The target is the bacterial [ribosomal protein bS18]-alanine N-acetyltransferase.

Target sequence: MTATIRPMQPADMNRVLAIERQCHGYPWPEEIFNDELAADHAHIDVLEEDGEIAGYLCWWLIAGEIEIQNVATALRYRRRGVGRRLMEYLLAEAARLEVSRMLLEVRVGNVGAIALYRAFGFTDCGLRRTYYPDGEDALLMEKFLGE

Starting minibinder, 64 residues: EEEESREILLAVYRLLRHRFYNNIYYDGLFFFFLKRYAYGDEELSEKLDSIYESLKRRKNYRRQ

Modelled complex:
Amino acid sequence: MTATIRPMQPADMNRVLAIERQCHGYPWPEEIFNDELAADHAHIDVLEEDGEIAGYLCWWLIAGEIEIQNVATALRYRRRGVGRRLMEYLLAEAARLEVSRMLLEVRVGNVGAIALYRAFGFTDCGLRRTYYPDGEDALLMEKFLGE
Amino acid sequence: EEEESREILLAVYRLLRHRFYNNIYYDGLFFFFLKRYAYGDEELSEKLDSIYESLKRRKNYRRQ
């Protein structure tokens, strides 16, 4: 069946919130998603498959740099390449927009996300100790684009 | 001029991001002085405000 990646719409909110709560111990409330949707530099794209949202991607574009805020996959869609599809989409957008650098911060214990980012050529560029509310460290990763 | 505004935007964003990465105490006065680089440029000033608010939200709602 057909799967598409498209900008998040207000009608997607409840389904996105459900995935957010599945994926995070400190989920964004609806108000924060609304603030991001209103900010010119912020983008949220959903992967829709057969009328259901399988995952979503939150990212910022600021002065030629992309910062990945989140790549989330609904539990029932895990191990079906949703994260890979979202990253392929984002890299195509980065090329189209002539982005020079992509970066992100991720929990050091999020081995699945780290593996995904490494498969797309991101490399470690820093560590921030006790960065998250529960005291977990953040791994900083980056990818340079172009020659 | 447009290239200069983009350079200012990037430089300020990177500086603010660095402070938020290191959990440096929020200092609205610091951001107020940084906005001097946008003096007379309302569009740049609004972009800086929006970015600053996004960074503040992320500090409070860090996810991945």

Every structure and binding effect here is computed, so however believable, none is a measurement.

We begin with L10D, and the modelled interface deteriorates. The binder's Leu10, on its first helix, lies against target Ala63 and Glu65. Aspartate keeps only the alanine contact, and its negative charge is probably unwelcome so near a glutamate.

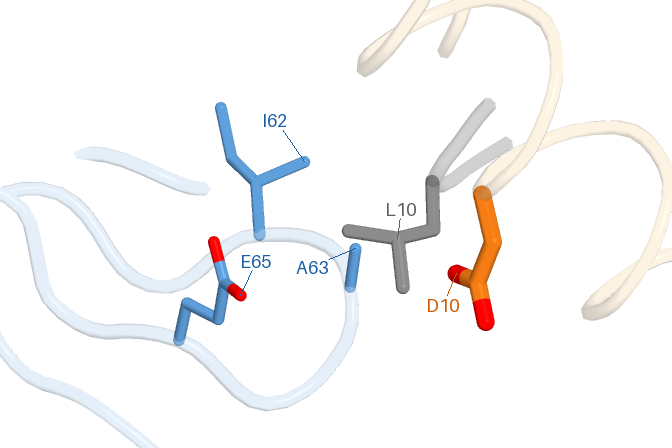
L10D beside target Ile62, Ala63 and Glu65, with the old side chain gray, the new one orange and target residues blue. The close-ups each come from a single predicted structure, whose polar contacts are dashed; the text follows the consensus of the predictions, so the two can differ.

With R58Y, on the binder's third helix, the modelled interface also deteriorates. Arg58 rests on target Trp60, forms salt bridges with Glu67 and Glu105, and hydrogen-bonds to Gln69. Tyrosine settles against Trp28, Trp60 and Gln69 but makes none of those polar bonds. Aromatic packing seems a poor substitute for positive charge in this acidic region.

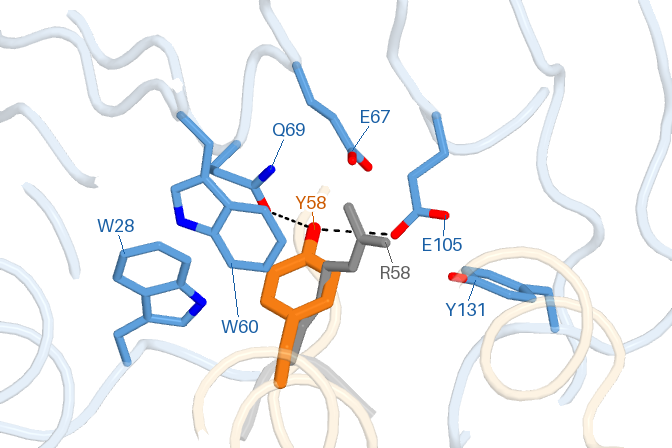
R58Y with target Trp28, Trp60, Glu67, Gln69 and Glu105.

The double mutant R17Y/Y21T brings a deterioration in the modelled interface. On the first helix, Arg17 pairs with target Glu65 and leans on Leu103; tyrosine turns instead to Glu67, Glu105 and Arg128. Meanwhile the binder's Tyr21, which hydrogen-bonds to target Glu67 and touches Glu105, Arg128, Tyr131 and Leu140, becomes a threonine with no lasting contact. Either change could be responsible.

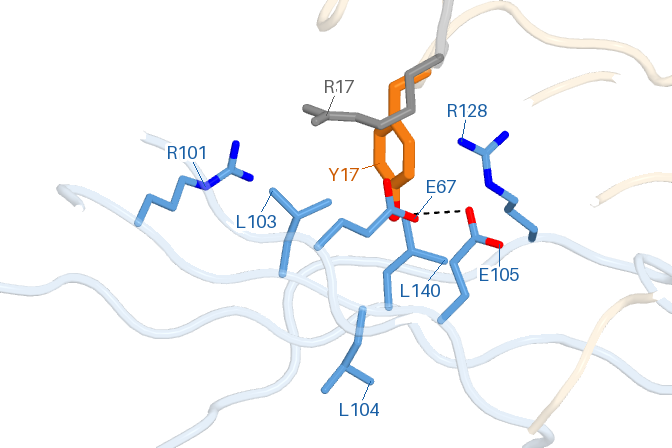
R17Y with target Glu67, Leu103, Glu105 and Arg128.

What about R17W? The modelled interface deteriorates. Tryptophan hydrogen-bonds to target Glu67 and Glu105 and reaches Arg128 and Leu140, but the Glu65 salt bridge is gone. The binder's Tyr21 also loses Glu67 and Leu140, so the large ring may be competing with its neighbor for the same surface.

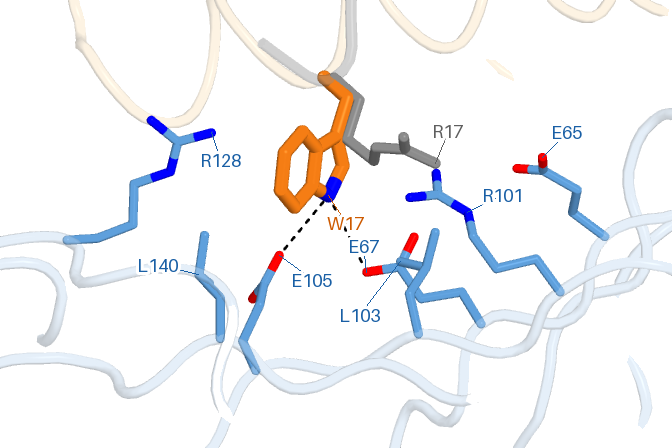
R17W with target Glu65, Glu67, Glu105, Arg128 and Leu140.

Next is L9R/L10A, where the modelled interface deteriorates. Both leucines touch target Ala63, and neither replacement keeps a steady contact. The binder shifts position, and its Tyr13 lets go of target Ile62 and Glu67. This suggests that the hydrophobic pair helps seat the helix.

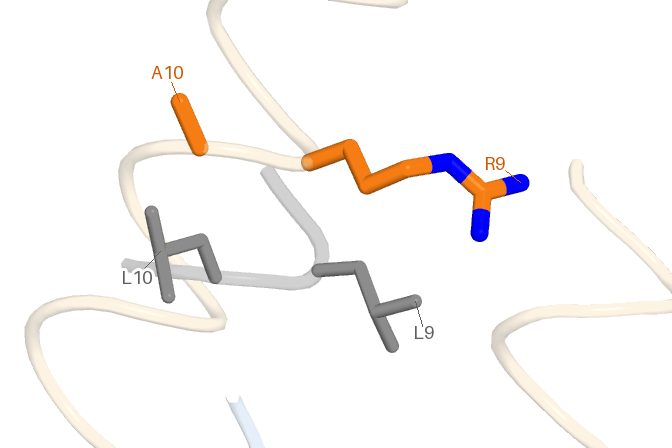
L9R/L10A, with the old binder overlaid on the new pose.

The modelled interface deteriorates with R14E/H18F. The binder's Arg14 pairs with target Glu65 while sitting near the like-charged Arg101. Glutamate reverses this, pairing with Arg101 and facing Glu65, so one repulsion is traded for another. The binder's His18 only grazes target Arg128, and phenylalanine finds no regular partner. We cannot separate the two effects.

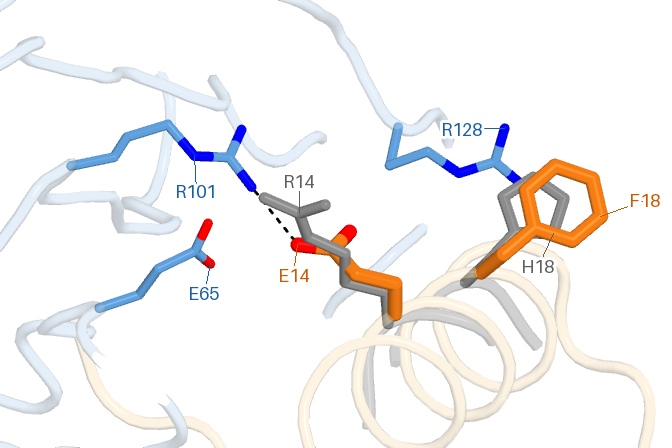
R14E/H18F with target Glu65, Arg101 and Arg128.

N22D leaves the modelled interface essentially unchanged. The binder's Asn22 hydrogen-bonds to target Arg128. You might expect aspartate to make a salt bridge there, but it holds no steady contact, so the original bond appears dispensable. We keep the starting design as the running best.

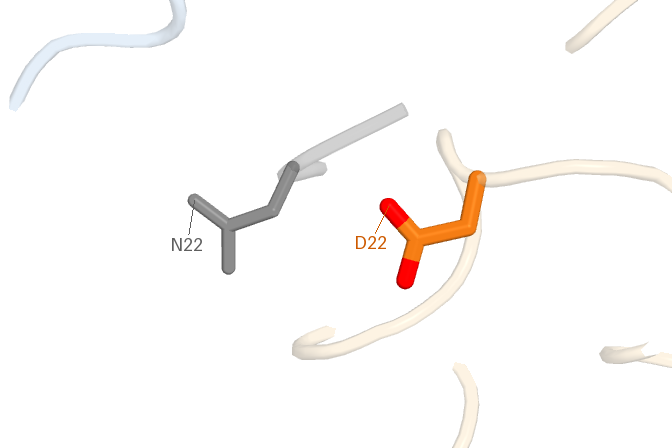
N22D, with the old binder superimposed on the new pose.

For S50K/R58H, the modelled interface deteriorates. The binder's Ser50 scarcely reaches the target, whereas lysine forms a salt bridge with Asp40. Histidine at 58 meets target Trp28, Trp60 and Glu36 but gives up arginine's salt bridges. That echoes the tyrosine mutant, although here the lysine may contribute too.

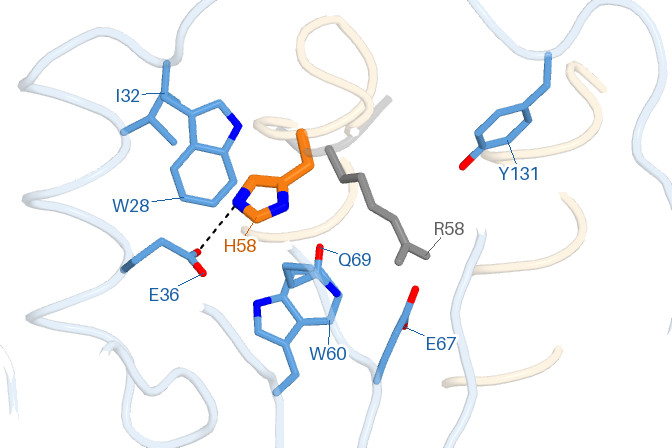
R58H with target Trp28, Glu36, Trp60 and Glu67.

Now take L9F: the modelled interface deteriorates sharply. Phenylalanine fails to keep leucine's contact with target Ala63, and the disturbance spreads along the binder's helix. Arg6 loses Ala63, while Leu10 and Arg14 both lose Glu65. Being hydrophobic is apparently not enough here; size and shape seem to matter.

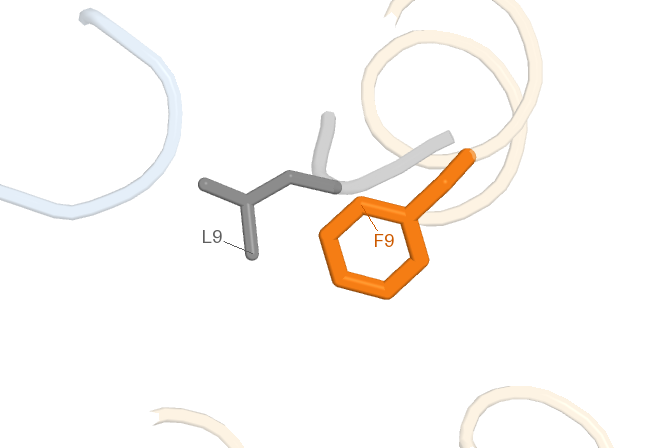
L9F, with the old binder laid over the new pose.

Under R17K, the modelled interface deteriorates. Lysine keeps the charge but pairs with target Glu67, abandoning Glu65 and Leu103. Tyrosine and tryptophan lose those same partners, which suggests that arginine's reach and broad charged tip suit this spot.

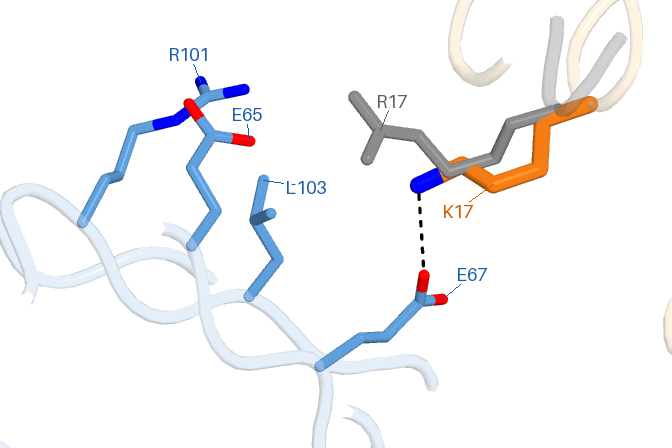
R17K with target Glu65, Glu67, Arg101 and Leu103.

R6F/S54A makes the modelled interface deteriorate severely. In the running best, Arg6 touches target Ala63, while Ser54, on the third helix, hydrogen-bonds to target His41 and sits against Trp60. The mutant cannot be placed reliably on the target, so we have no trustworthy contacts to explain the result.

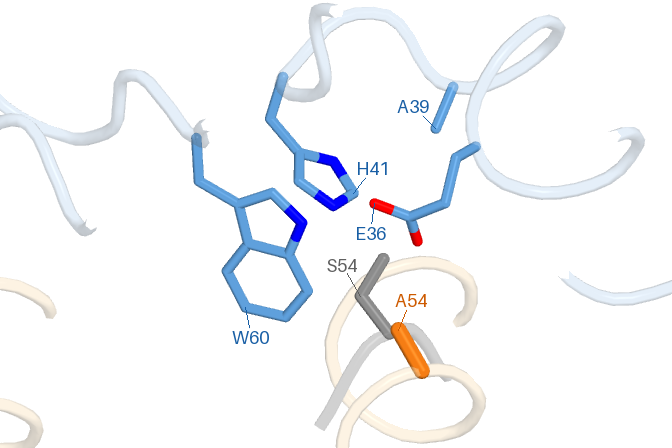
S54A with target Glu36, Ala39, His41 and Trp60.

We turn to R6I/Y21F, and the modelled interface deteriorates. Isoleucine loses arginine's contact with target Ala63. Phenylalanine lacks the hydroxyl for bonding to target Glu67 and merely brushes Arg128. The binder's Tyr13 also releases target Ile62 and Glu67, which its Arg14 takes up. Neither replacement can be singled out.

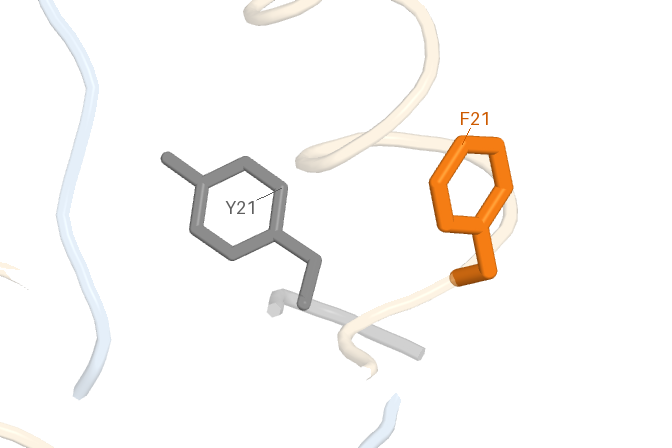
Y21F, with the old binder overlaid on the new pose.

With I51L/R58Y comes a large deterioration in the modelled interface. The binder's Ile51 touches target His41 and Ile62, and leucine retains only Ile62. Tyr58 again lacks the salt bridges, and the binder's Arg17 loses target Glu65. Since R58Y alone costs less, the leucine probably adds to the damage, at least in this combination.

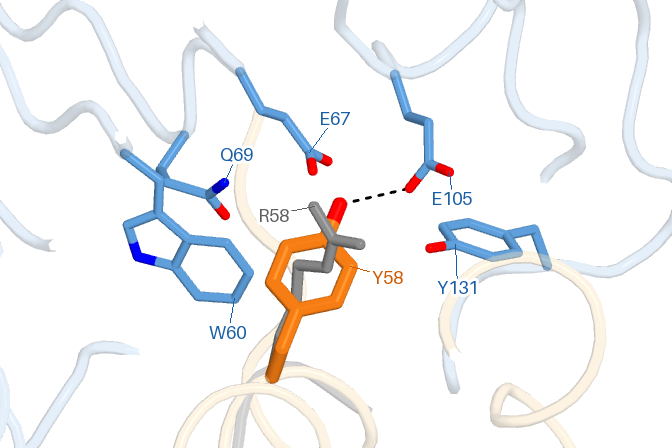
R58Y with target Trp60, Glu67, Gln69 and Glu105.

In the mutant R6S/L10V, the modelled interface deteriorates. Serine at 6 no longer holds target Ala63, and valine at 10 keeps Ala63 but loses Glu65. Perhaps these shorter side chains cannot cover that loop of the target, though their separate effects are unknown.

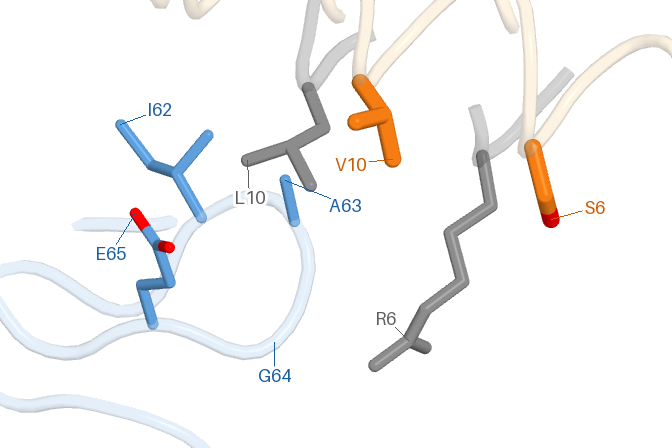
R6S/L10V with target Ile62, Ala63, Gly64 and Glu65.

With K59E/R62P, the modelled interface improves. Lys59, on the binder's third helix, has no steady partner, whereas glutamate forms a salt bridge with target Arg128. In the following loop, Arg62 hydrogen-bonds to target Tyr131 and lies against it and Tyr132. Proline gives up those bonds but stays against both tyrosines, adds Pro133, and gains a backbone hydrogen bond to Trp28. The binder's Arg58 also swaps target Glu67 for Glu36. Charge pairing and a stiffer loop could both help, and we carry both replacements into the running best.

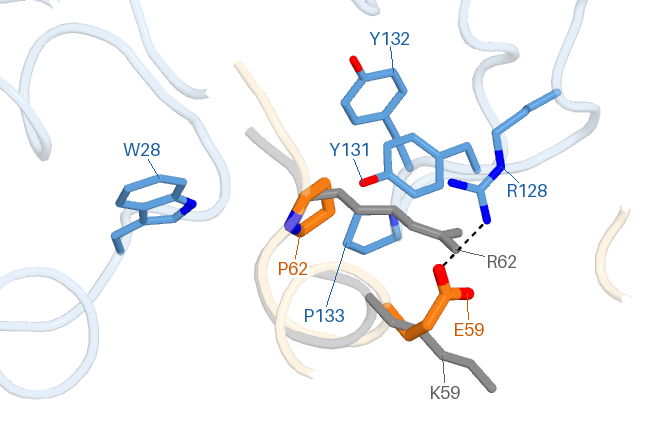
K59E/R62P with target Trp28, Arg128, Tyr131, Tyr132 and Pro133.

On that background we make Y21Q, and the modelled interface improves. By now the binder's Tyr21 only rests against target Arg128 and Leu140. Glutamine keeps Leu140 and hydrogen-bonds to Glu105, while the binder's terminal Gln64 gains a backbone bond with target Val71. A flexible amide may reach this polar patch in a way that short threonine and nonpolar phenylalanine cannot, although those were tried earlier and alongside other changes. We keep Y21Q.

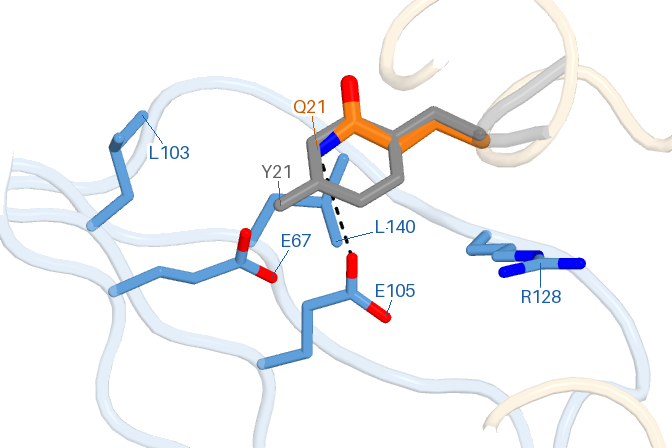
Y21Q with target Glu67, Leu103, Glu105, Arg128 and Leu140.

The best design overall is therefore Y21Q/K59E/R62P. Its modelled interface is greatly improved over the start and is predicted with confidence.

Final sequence: EEEESREILLAVYRLLRHRFQNNIYYDGLFFFFLKRYAYGDEELSEKLDSIYESLKRRENYPRQ

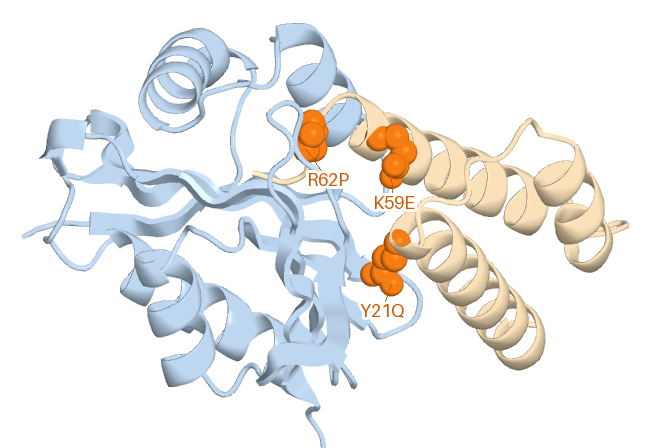
The final complex, with the target pale blue, the binder pale orange and the changed side chains as orange spheres.

So what does this target want? Along the binder's first helix, the predictions favor leucines at 9 and 10 against target Ala63, and arginine at 17 reaching Glu65 and Leu103. The binder's Arg6, Tyr13 and Arg14 complete that face, though none was changed alone. At 21, they favor glutamine bonding to target Glu105.

On the third helix, they favor keeping Ile51 and Ser54 by target His41, and above all Arg58, which combines packing on Trp60 with a salt bridge to a nearby glutamate. They also favor Glu59 opposite target Arg128, together with Pro62 against target Tyr131, Tyr132 and Pro133. The binder's Tyr61, Arg63 and Gln64 make further contacts but remain untested.

The changes to avoid, by these predictions, are phenylalanine at 9, aspartate at 10, lysine at 17, and aromatic rings in place of the arginines at 17 and 58.